Nanobody design against a DUF2007 domain-containing protein from Flavobacteriales

Target sequence: MKGWVLVTRCPDATMAPLIQGGLEAEGIPCVVMNKQDSSYVGMCFAVRPVEIWVPEAHASAAEAWLNAKEE

Starting nanobody (VHH): QLQLVESGGGLVQAGGSLRLSCTASGSISLAGWFRQGPGKEREFVASILSYGDRTYYADSVKGRFTISRDNAKNTLYLQMNSLKSEDTAVYYCAALTFKYFTPADGHWGKGTRVTVSS

Backbone model:
């Protein structure tokens, strides 16, 4: 995606709104992309298929927000 | 293993209020509420950050529901006001744990049923 960067991955599409809601609350727009490909059904550990993308201009702020969740 | 236990569900008349609680067996950093109505997919309701009072709400509940937390009790609350029949659902507490700046595991409670009658 032009002008957007991947900031994190999520194991569960159902839970992605927790991350999205947190970023949006900080004024950081984001999109959730599910990259699940049916041809990879048997490769369960290769890729976390749910991706969180933010605009390039917000990437540092998004990473700072995610780092604050480590504890 | 993190465990989440919801309580406070029940039967309430339209226009009424109800307060849900979710007690965690340990510290949580990012948590929120989801709900699943009859025949519907589980949908996001509200979330709250562990270090601050920043909250986020689904449009359908904004202005009517308030999420809050008590860090000393590891407890998450959802105050539901001006309830409507479409708020009828099983409400789930949810939390994410993080490792190395990434979400590691998702945790769900068993749910508490809310029925809004006219």
């Amino acid at each position: 995606m032009k002008g957007w960067v991947l900031v994190t991955r999520c194991p569960d599409a159902t839970m992605a709104p927790l991350i999205q809601g947190g970023l949006e609350a900080e004024g950081i727009p984001c999109v959730v992309m599910n990259k699940q490909d049916s041809s990879y059904v048997g490769m369960c550990f290769a890729v976390r298929p749910v991706e969180i993308w933010v605009p390039e201009a917000h990437a540092s702020a998004a990473e700072a927000w995610l780092n604050a969740k480590e504890e | 293993q993190l465990q989440l236990v919801e309580s406070g569900g029940g039967l309430v008349q339209a226009g009424g209020s109800l307060r849900l609680s979710c007690t965690a067996s340990g510290s949580i950093s990012l948590a929120g509420w989801f709900r699943q109505g009859p025949g519907k997919e589980r949908e996001f309701v509200a979330s709250i950050l562990s270090y601050g009072d920043r909250t986020y709400y689904a449009d359908s509940v904004k202005g009517r529901f308030t999420i809050s937390r008590d860090n000393a009790k590891n407890t998450l609350y959802l105050q539901m006001n001006s309830l409507k029949s479409e708020d009828t659902a099983v409400y789930y507490c949810a939390a994410l744990t993080f490792k190395y700046f990434t979400p590691a595991d998702g945790h769900w409670g068993k749910g508490t049923r809310v029925t809004v009658s006219s």

The site centres on a largely nonpolar helical surface of the target, formed by Thr14, Met15, Pro17, Leu18 and Ile19. The starting binder covers it with a group that includes Leu30, Phe34, Phe44, Leu96, Pro103 and Trp108. Further along the helix, binder Tyr56 lies over target Gly21, and binder Arg54 forms a salt bridge with target Glu26. The target's Thr8–Cys10 strand, its loop residue Arg48 and its Trp65–Glu70 segment border this surface.

All structures and binding outcomes described here come from computation, and none has been measured. Numbering is sequential along each chain and follows no antibody scheme. Each round is built on, and compared with, the current lead.

Round 1. Thr102→Tyr leaves predicted binding essentially unchanged. The threonine only grazes target Thr8, whereas the larger tyrosine rests against it. Elsewhere, binder Arg54 and Ala94 lose their packing with target Glu26 and Met15, which may offset the gain. The starting design remains the current lead.

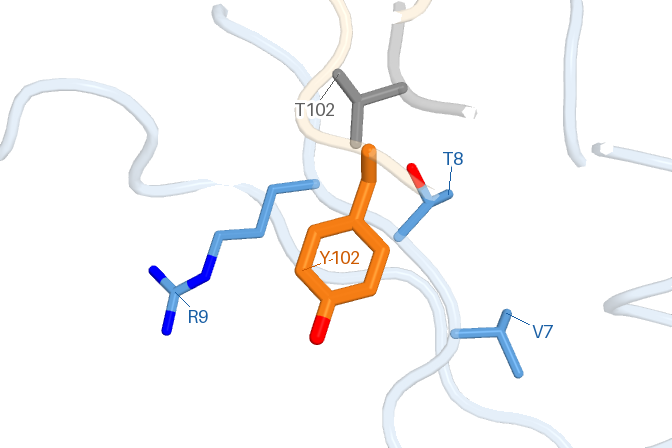
Thr102→Tyr beside target Val7, Thr8 and Arg9, with the old side chain in gray, the new one in orange and target residues in blue. Throughout, dashed lines are the polar contacts of just the one model drawn; some don't hold up in repeat predictions, and the text doesn't count them.

Round 2. With Phe101→Gly and Thr102→Tyr together, predicted binding is improved. Phe101 leans on target Asn67, while the glycine only skims target Leu66, Asn67 and Glu70; Tyr102 makes marginal contact with target Thr8. Since the tyrosine alone is neutral, the benefit probably comes from the glycine or the pairing, perhaps through a less crowded, more flexible loop. Both mutations are carried forward.

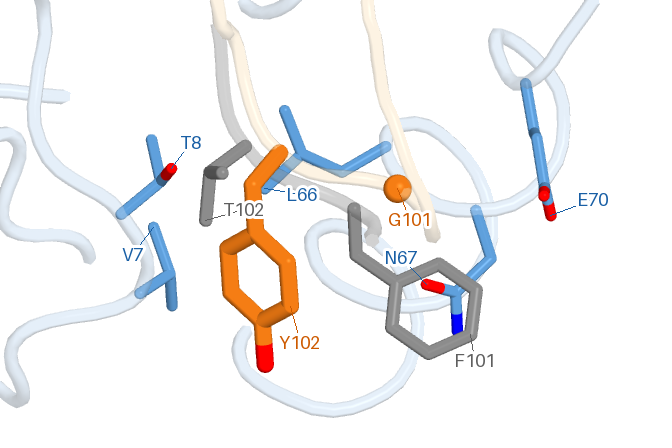
Phe101→Gly and Thr102→Tyr with target Thr8, Leu66, Asn67 and Glu70.

Round 3. The variant carrying Phe98→Lys and Tyr102→Ala is predicted to bind worse. In the current lead, Phe98 lies against target Lys69, but the variant cannot be placed reliably, so its contacts are unknown. Bringing a positive charge near that lysine may be unfavourable, as may removing either aromatic ring. Neither mutation is kept.

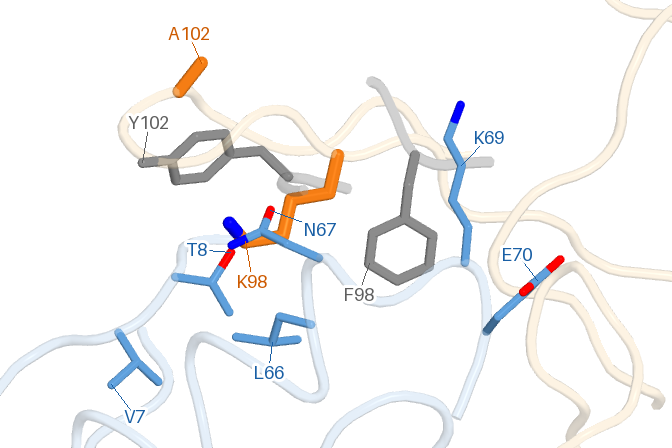
Phe98→Lys and Tyr102→Ala with target Thr8, Leu66, Lys69 and Glu70.

Round 4. Ala104→Ser is predicted to be harmless but brings no gain. A faint contact with target Arg48 gives way to an equally faint one with target Pro11, and binder Arg54 trades its contacts with target Ala25 for packing against Glu26. The current lead stands.

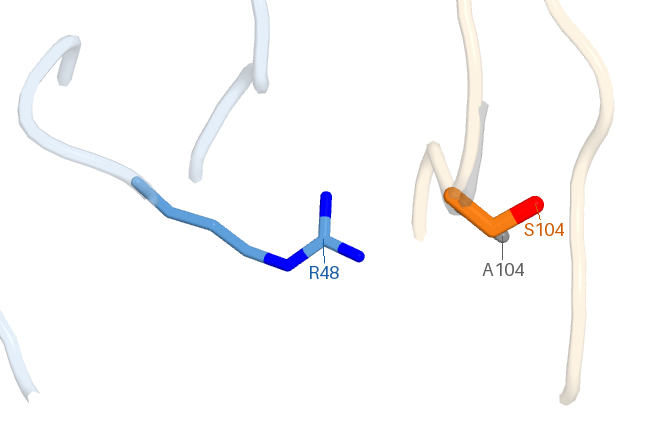
Ala104→Ser near target Arg48.

Round 5. Predicted affinity stays about level with Tyr51→Gly, Tyr100→Gly and Pro103→Phe. Position 51 has no stable contact in either form, and the Gly100 backbone hydrogen-bonds to target Glu70. Phe103 meets target Arg48 instead of Ile19, while binder Tyr102 gains backbone hydrogen bonds to target Thr8 and Arg9. These exchanges appear to cancel, and none is adopted.

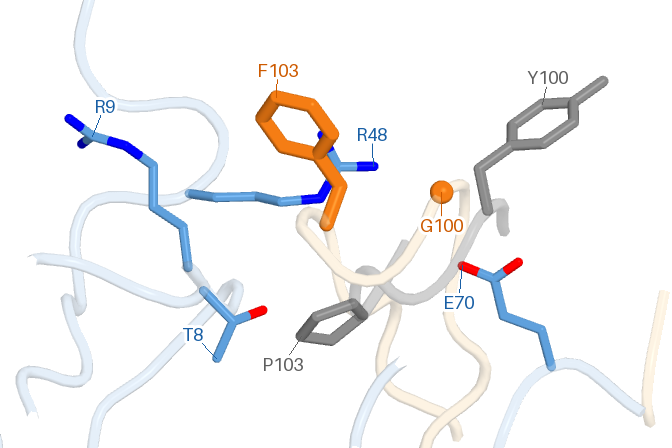
Pro103→Phe and Tyr100→Gly with target Thr8, Arg9, Arg48 and Glu70, the old binder overlaid on the new pose.

Round 6. Ser50→Val with Tyr51→Ala makes no appreciable difference to predicted binding. Neither position engages the target consistently before or after, which fits the outcome, although binder Ala94 regains contact with target Met15. The pair is set aside.

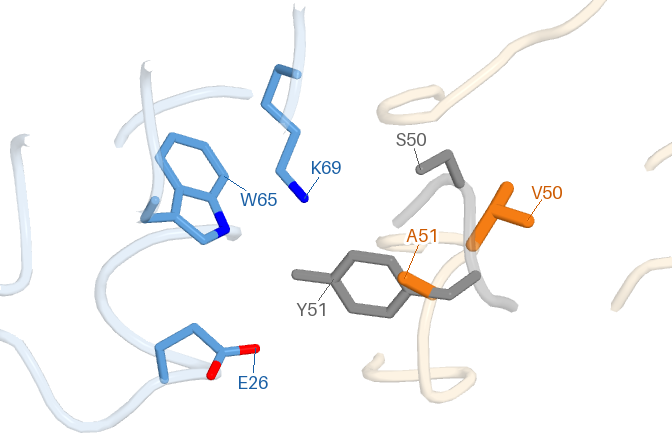
Ser50→Val and Tyr51→Ala with target Glu26, Trp65 and Lys69.

Round 7. Leu49→Ser, Tyr51→Ala and Ala104→Ser are together predicted to strengthen binding. Position 49 gives up its contact with target Trp65, position 51 stays unengaged, Ser104 brushes target Pro11, and binder Ala94 again meets target Met15. These contacts do not explain the gain. Rounds 4 and 6 make Leu49→Ser the likeliest contributor, but it is not tested alone. All three enter the current lead.

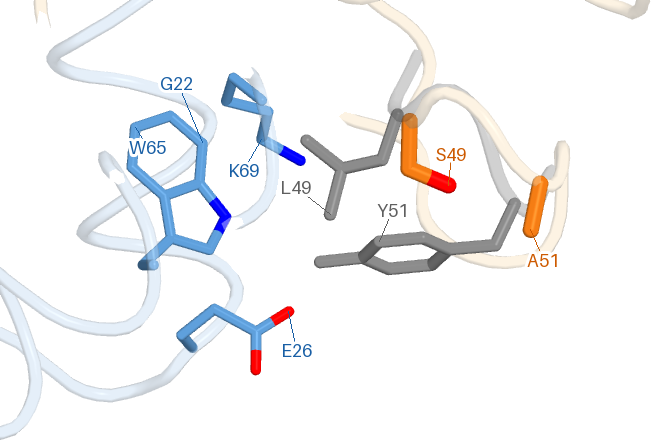
Leu49→Ser and Tyr51→Ala with target Gly22, Glu26, Trp65 and Lys69.

Round 8. With Ser50→Gln and Gly101→Asn, predicted affinity decreases sharply. Ser50 and Gly101 have only light contacts with the target's Leu66–Glu70 segment, and the variant has no dependable modelled position. Larger side chains may fit poorly here, though the two effects cannot be separated. Both are discarded.

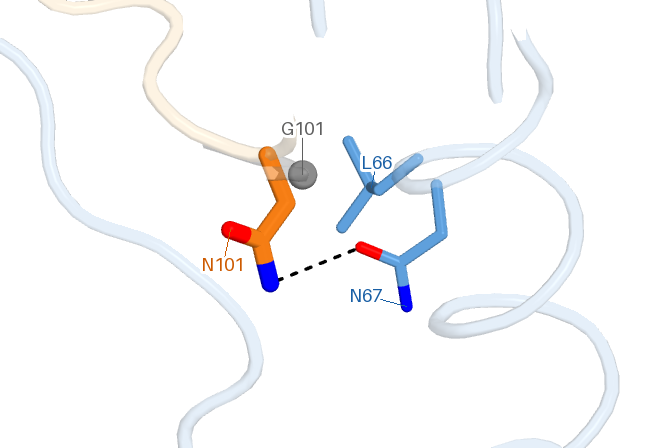
Gly101→Asn beside target Leu66 and Asn67.

Round 9. Ser29→Gly, Phe98→Leu and Gly101→Glu are predicted to weaken binding greatly. The set removes the ring resting on target Lys69 and puts an acid near target Glu70, where repulsion is plausible. The variant's placement is too uncertain to confirm either explanation, and the current lead is retained.

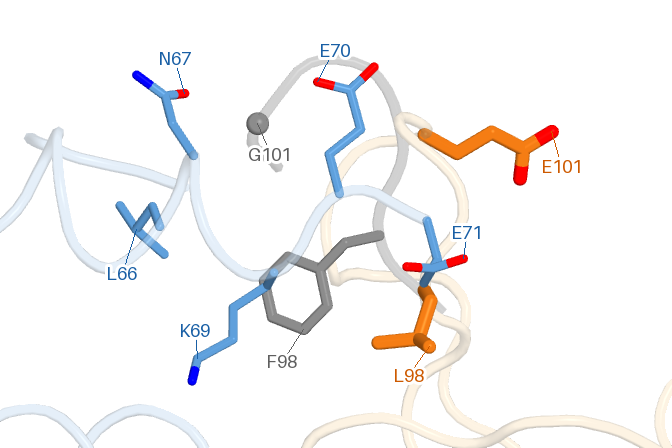
Phe98→Leu and Gly101→Glu with target Leu66, Asn67, Lys69 and Glu70, the variant overlaid on the earlier design's pose.

Round 10. Gly52→Ser is predicted to be helpful. The glycine has no lasting contact, whereas the serine hydrogen-bonds to target Glu26, whose carboxylate is a natural partner for a hydroxyl. Binder Ser29 and Ser49 also engage target Lys69, and binder Tyr56 reaches target Glu24, so the benefit may extend beyond the new bond. The mutation is kept.

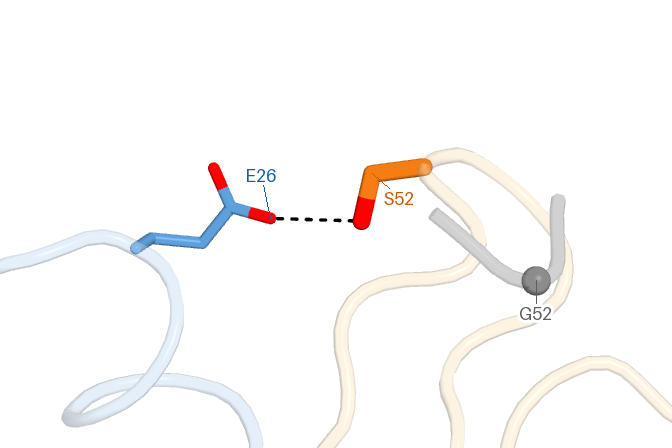
Gly52→Ser with target Glu26, the old binder overlaid on the new pose.

Round 11. With Pro103→Phe alone, predicted binding is reduced. The proline sits against target Ile19; the phenylalanine keeps that contact and adds target Thr8, Trp65 and Leu66. The wider contact does not account for the loss. Proline's restrained backbone or compact shape may suit this loop better, a preference the accompanying mutations could have masked in round 5. Pro103 stays.

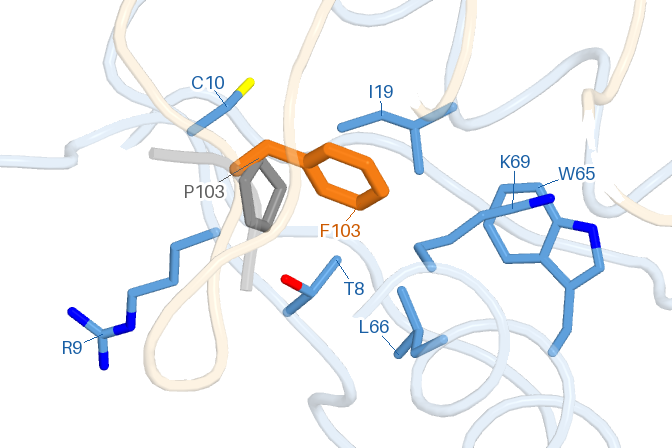
Pro103→Phe among target Thr8, Ile19, Trp65 and Leu66.

Round 12. Pairing Ala31→Met with Pro103→Phe is predicted to be harmful. Methionine, like alanine, scarcely reaches target Leu18. Phe103 contacts target Thr8, Cys10, Ile19 and Leu66 and forms a main-chain hydrogen bond with Arg9, yet this apparently fails to make up for the proline. Neither mutation is retained.

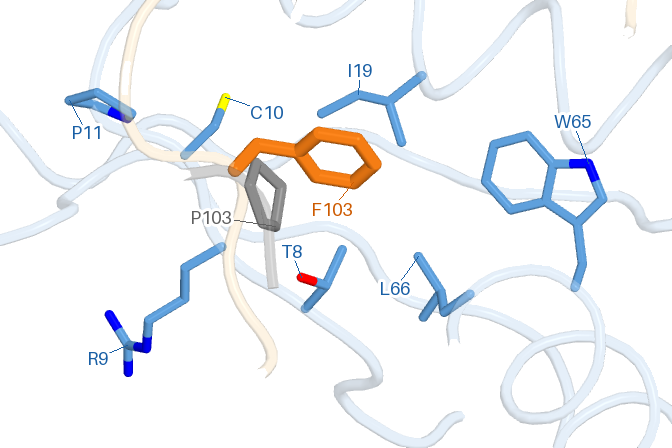
Pro103→Phe with target Thr8, Arg9, Cys10, Ile19 and Leu66.

Round 13. Predicted affinity decreases with Ile28→Ser and Lys99→Glu. Neither position holds a steady contact before or after, so the interface offers no direct explanation. An effect on the binder's own loop shape is possible. The pair is dropped.

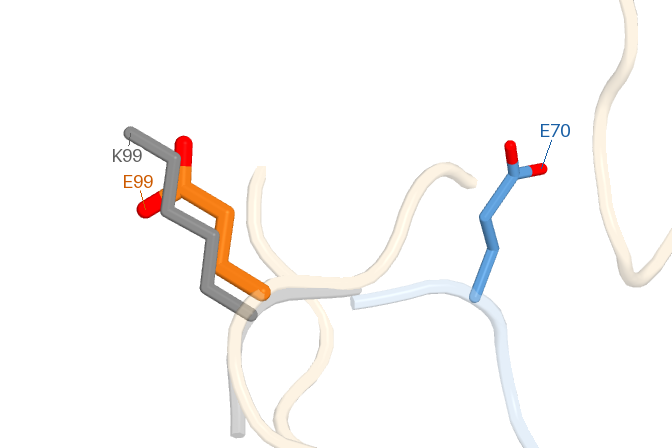
Lys99→Glu with target Glu70.

Round 14. The combination of Ser29→His, Arg54→Trp and Leu96→Met is predicted to bind far worse. His29 still meets target Lys69, and Met96 still covers target Met15, Leu18 and Ile19. Trp54 stays against target Ala25 but cannot form the salt bridge with Glu26. That loss is the most plausible cause, although binder Ser49 also loses its hydrogen bond to target Lys69. The current lead is unaltered.

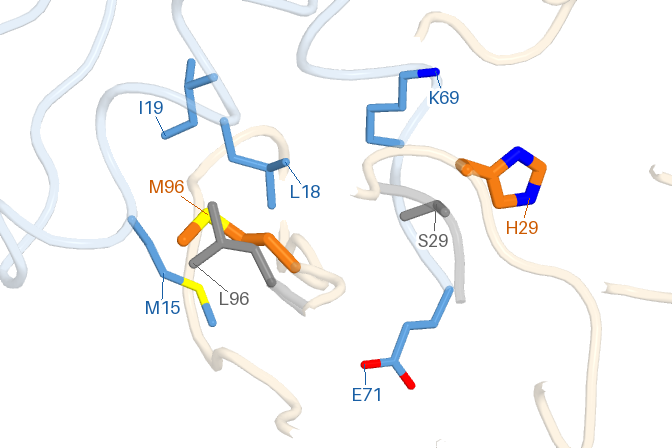
Leu96→Met and Ser29→His with target Met15, Leu18, Ile19 and Lys69.

Round 15. With Ser29→Asp, Ser50→Val and Lys99→Glu, predicted affinity increases. Asp29 adds a salt bridge to the existing contact with target Lys69, Val50 gains contact with target Glu70, and Glu99 remains unengaged. Binder Ser49 moves its hydrogen bond from target Lys69 to Trp65, and binder Ala51 meets target Ala68. The new charge pair is an attractive explanation, but no variant isolates it. All three are carried forward.

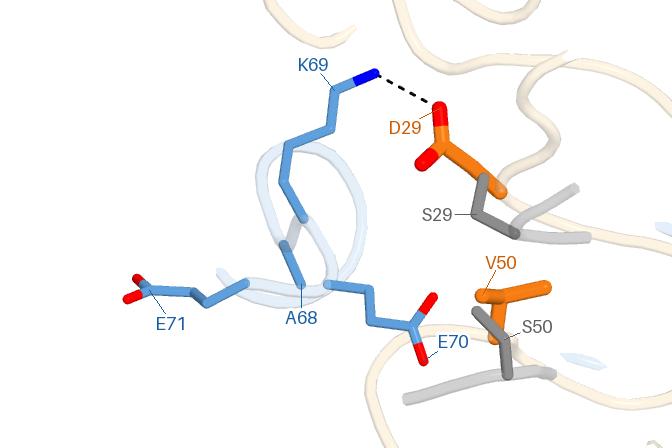
Ser29→Asp and Ser50→Val with target Ala68, Lys69, Glu70 and Glu71.

Round 16. Val50→Lys, Tyr56→Asn and Pro103→Asp leave predicted binding greatly reduced. Asp103 forms salt bridges with target Arg9 and Arg48 but abandons Thr8, Cys10 and Ile19. Asn56 hydrogen-bonds to the backbone of target Gly21 but loses Glu24, and Lys50 only grazes target Ala68 and Glu70. The salt bridges from binder Asp29 to target Lys69 and from binder Arg69 to target Glu70 also disappear. The new polar contacts seem a poor exchange, and the set is rejected.

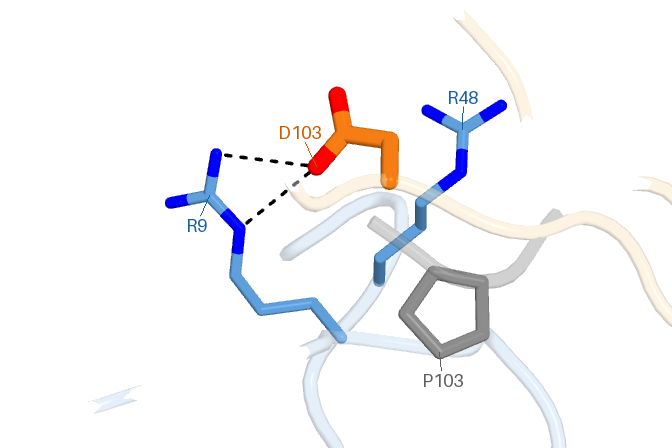
Pro103→Asp with target Arg9 and Arg48, the old binder overlaid on the new pose.

Round 17. Phe98→Tyr, Tyr100→Gly and Pro103→Phe are together predicted to be very harmful. Tyr98 keeps target Leu66 but loses Trp65, which Phe103 now contacts, and Gly100 has no stable partner. Binder Val50 parts from target Glu70, and binder Gly101 loses its backbone hydrogen bond to target Asn67. A bulky ring at 103 may disturb its neighbours, though any of the three could contribute. None is kept.

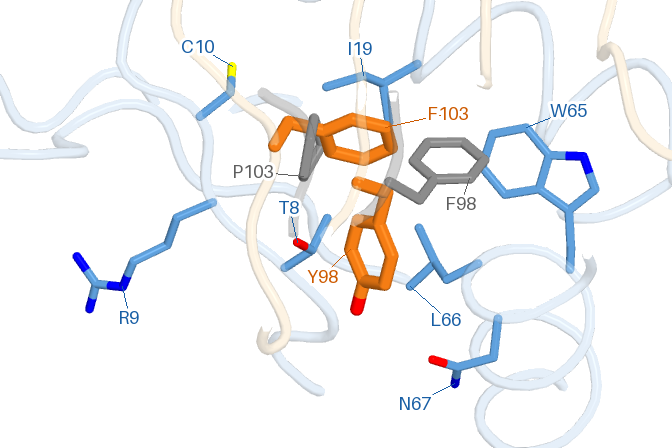
Pro103→Phe and Phe98→Tyr with target Thr8, Cys10, Ile19, Trp65 and Leu66.

Round 18. Leu30→Asn, Ala51→Gly and Tyr100→Arg are predicted to weaken binding severely. Leu30 nestles against target Leu18, Ile19 and Trp65, a nonpolar patch that the polar asparagine hardly engages. Gly51 loses target Ala68 and Lys69, while the Arg100 backbone gains a hydrogen bond to target Glu70. Lost hydrophobic packing probably dominates, and the variant is discarded.

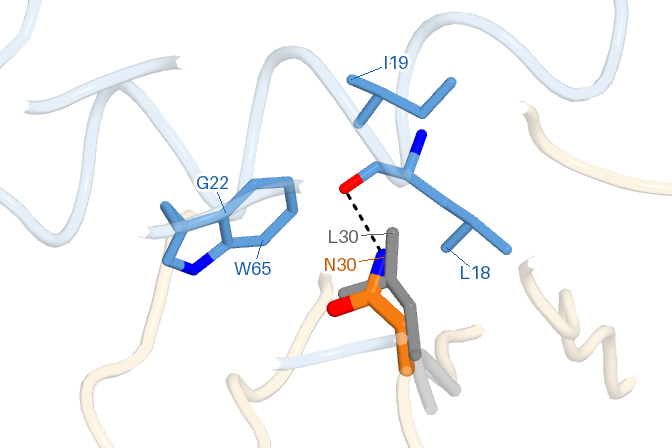
Leu30→Asn with target Leu18, Ile19, Gly22 and Trp65.

The best design overall is the lead from round 15. It carries Ser29→Asp, Leu49→Ser, Ser50→Val, Tyr51→Ala, Gly52→Ser, Lys99→Glu, Phe101→Gly, Thr102→Tyr and Ala104→Ser. It is predicted to bind far better than the starting nanobody, and its interface is modelled with confidence.

Final sequence: QLQLVESGGGLVQAGGSLRLSCTASGSIDLAGWFRQGPGKEREFVASISVASDRTYYADSVKGRFTISRDNAKNTLYLQMNSLKSEDTAVYYCAALTFEYGYPSDGHWGKGTRVTVSS

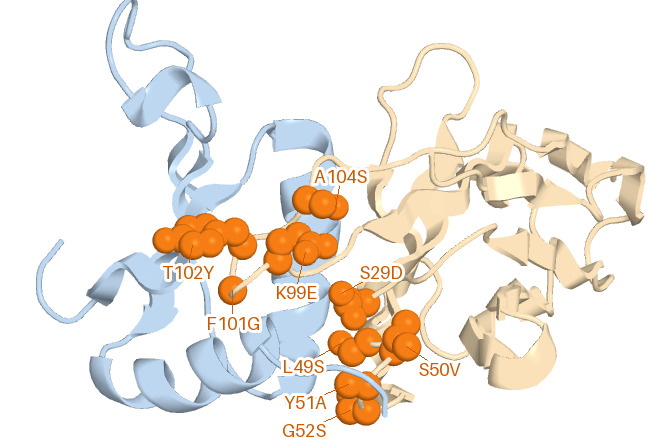
The final complex, with the target in pale blue, the binder in pale orange and side chains that differ from the start as orange spheres.

Against this target, the predictions favour a hydrophobic centre. Binder Leu30, Phe34, Phe44, Ala94, Leu96 and Trp108 cover the target helix from Thr14 to Ile19. Binder Tyr56 extends the cover to target Gly21, Glu24 and Ala25, and binder Phe98 rests on target Trp65 and Leu66. In the binder's long loop, the preferred arrangement is glycine at 101, whose backbone bonds to target Thr8 and Asn67, and proline at 103, against target Thr8, Cys10 and Ile19.

At the rim, the predictions favour complementary charges and small side chains. Binder Arg54, Asp29 and Arg69 pair with target Glu26, Lys69 and Glu70, respectively, while binder Ser49, Val50 and Ala51 fit along the target's Trp65–Glu70 segment. Serine is also favoured at binder position 52, although its hydrogen bond to target Glu26 is not among the final contacts.

The predictions disfavour phenylalanine at binder position 103, despite its broader contact. Evidence from combined mutations also argues, less directly, against a polar residue at binder position 30, loss of the positive charge at 54, replacement of Phe98, asparagine or glutamate at 101, and aspartate at 103.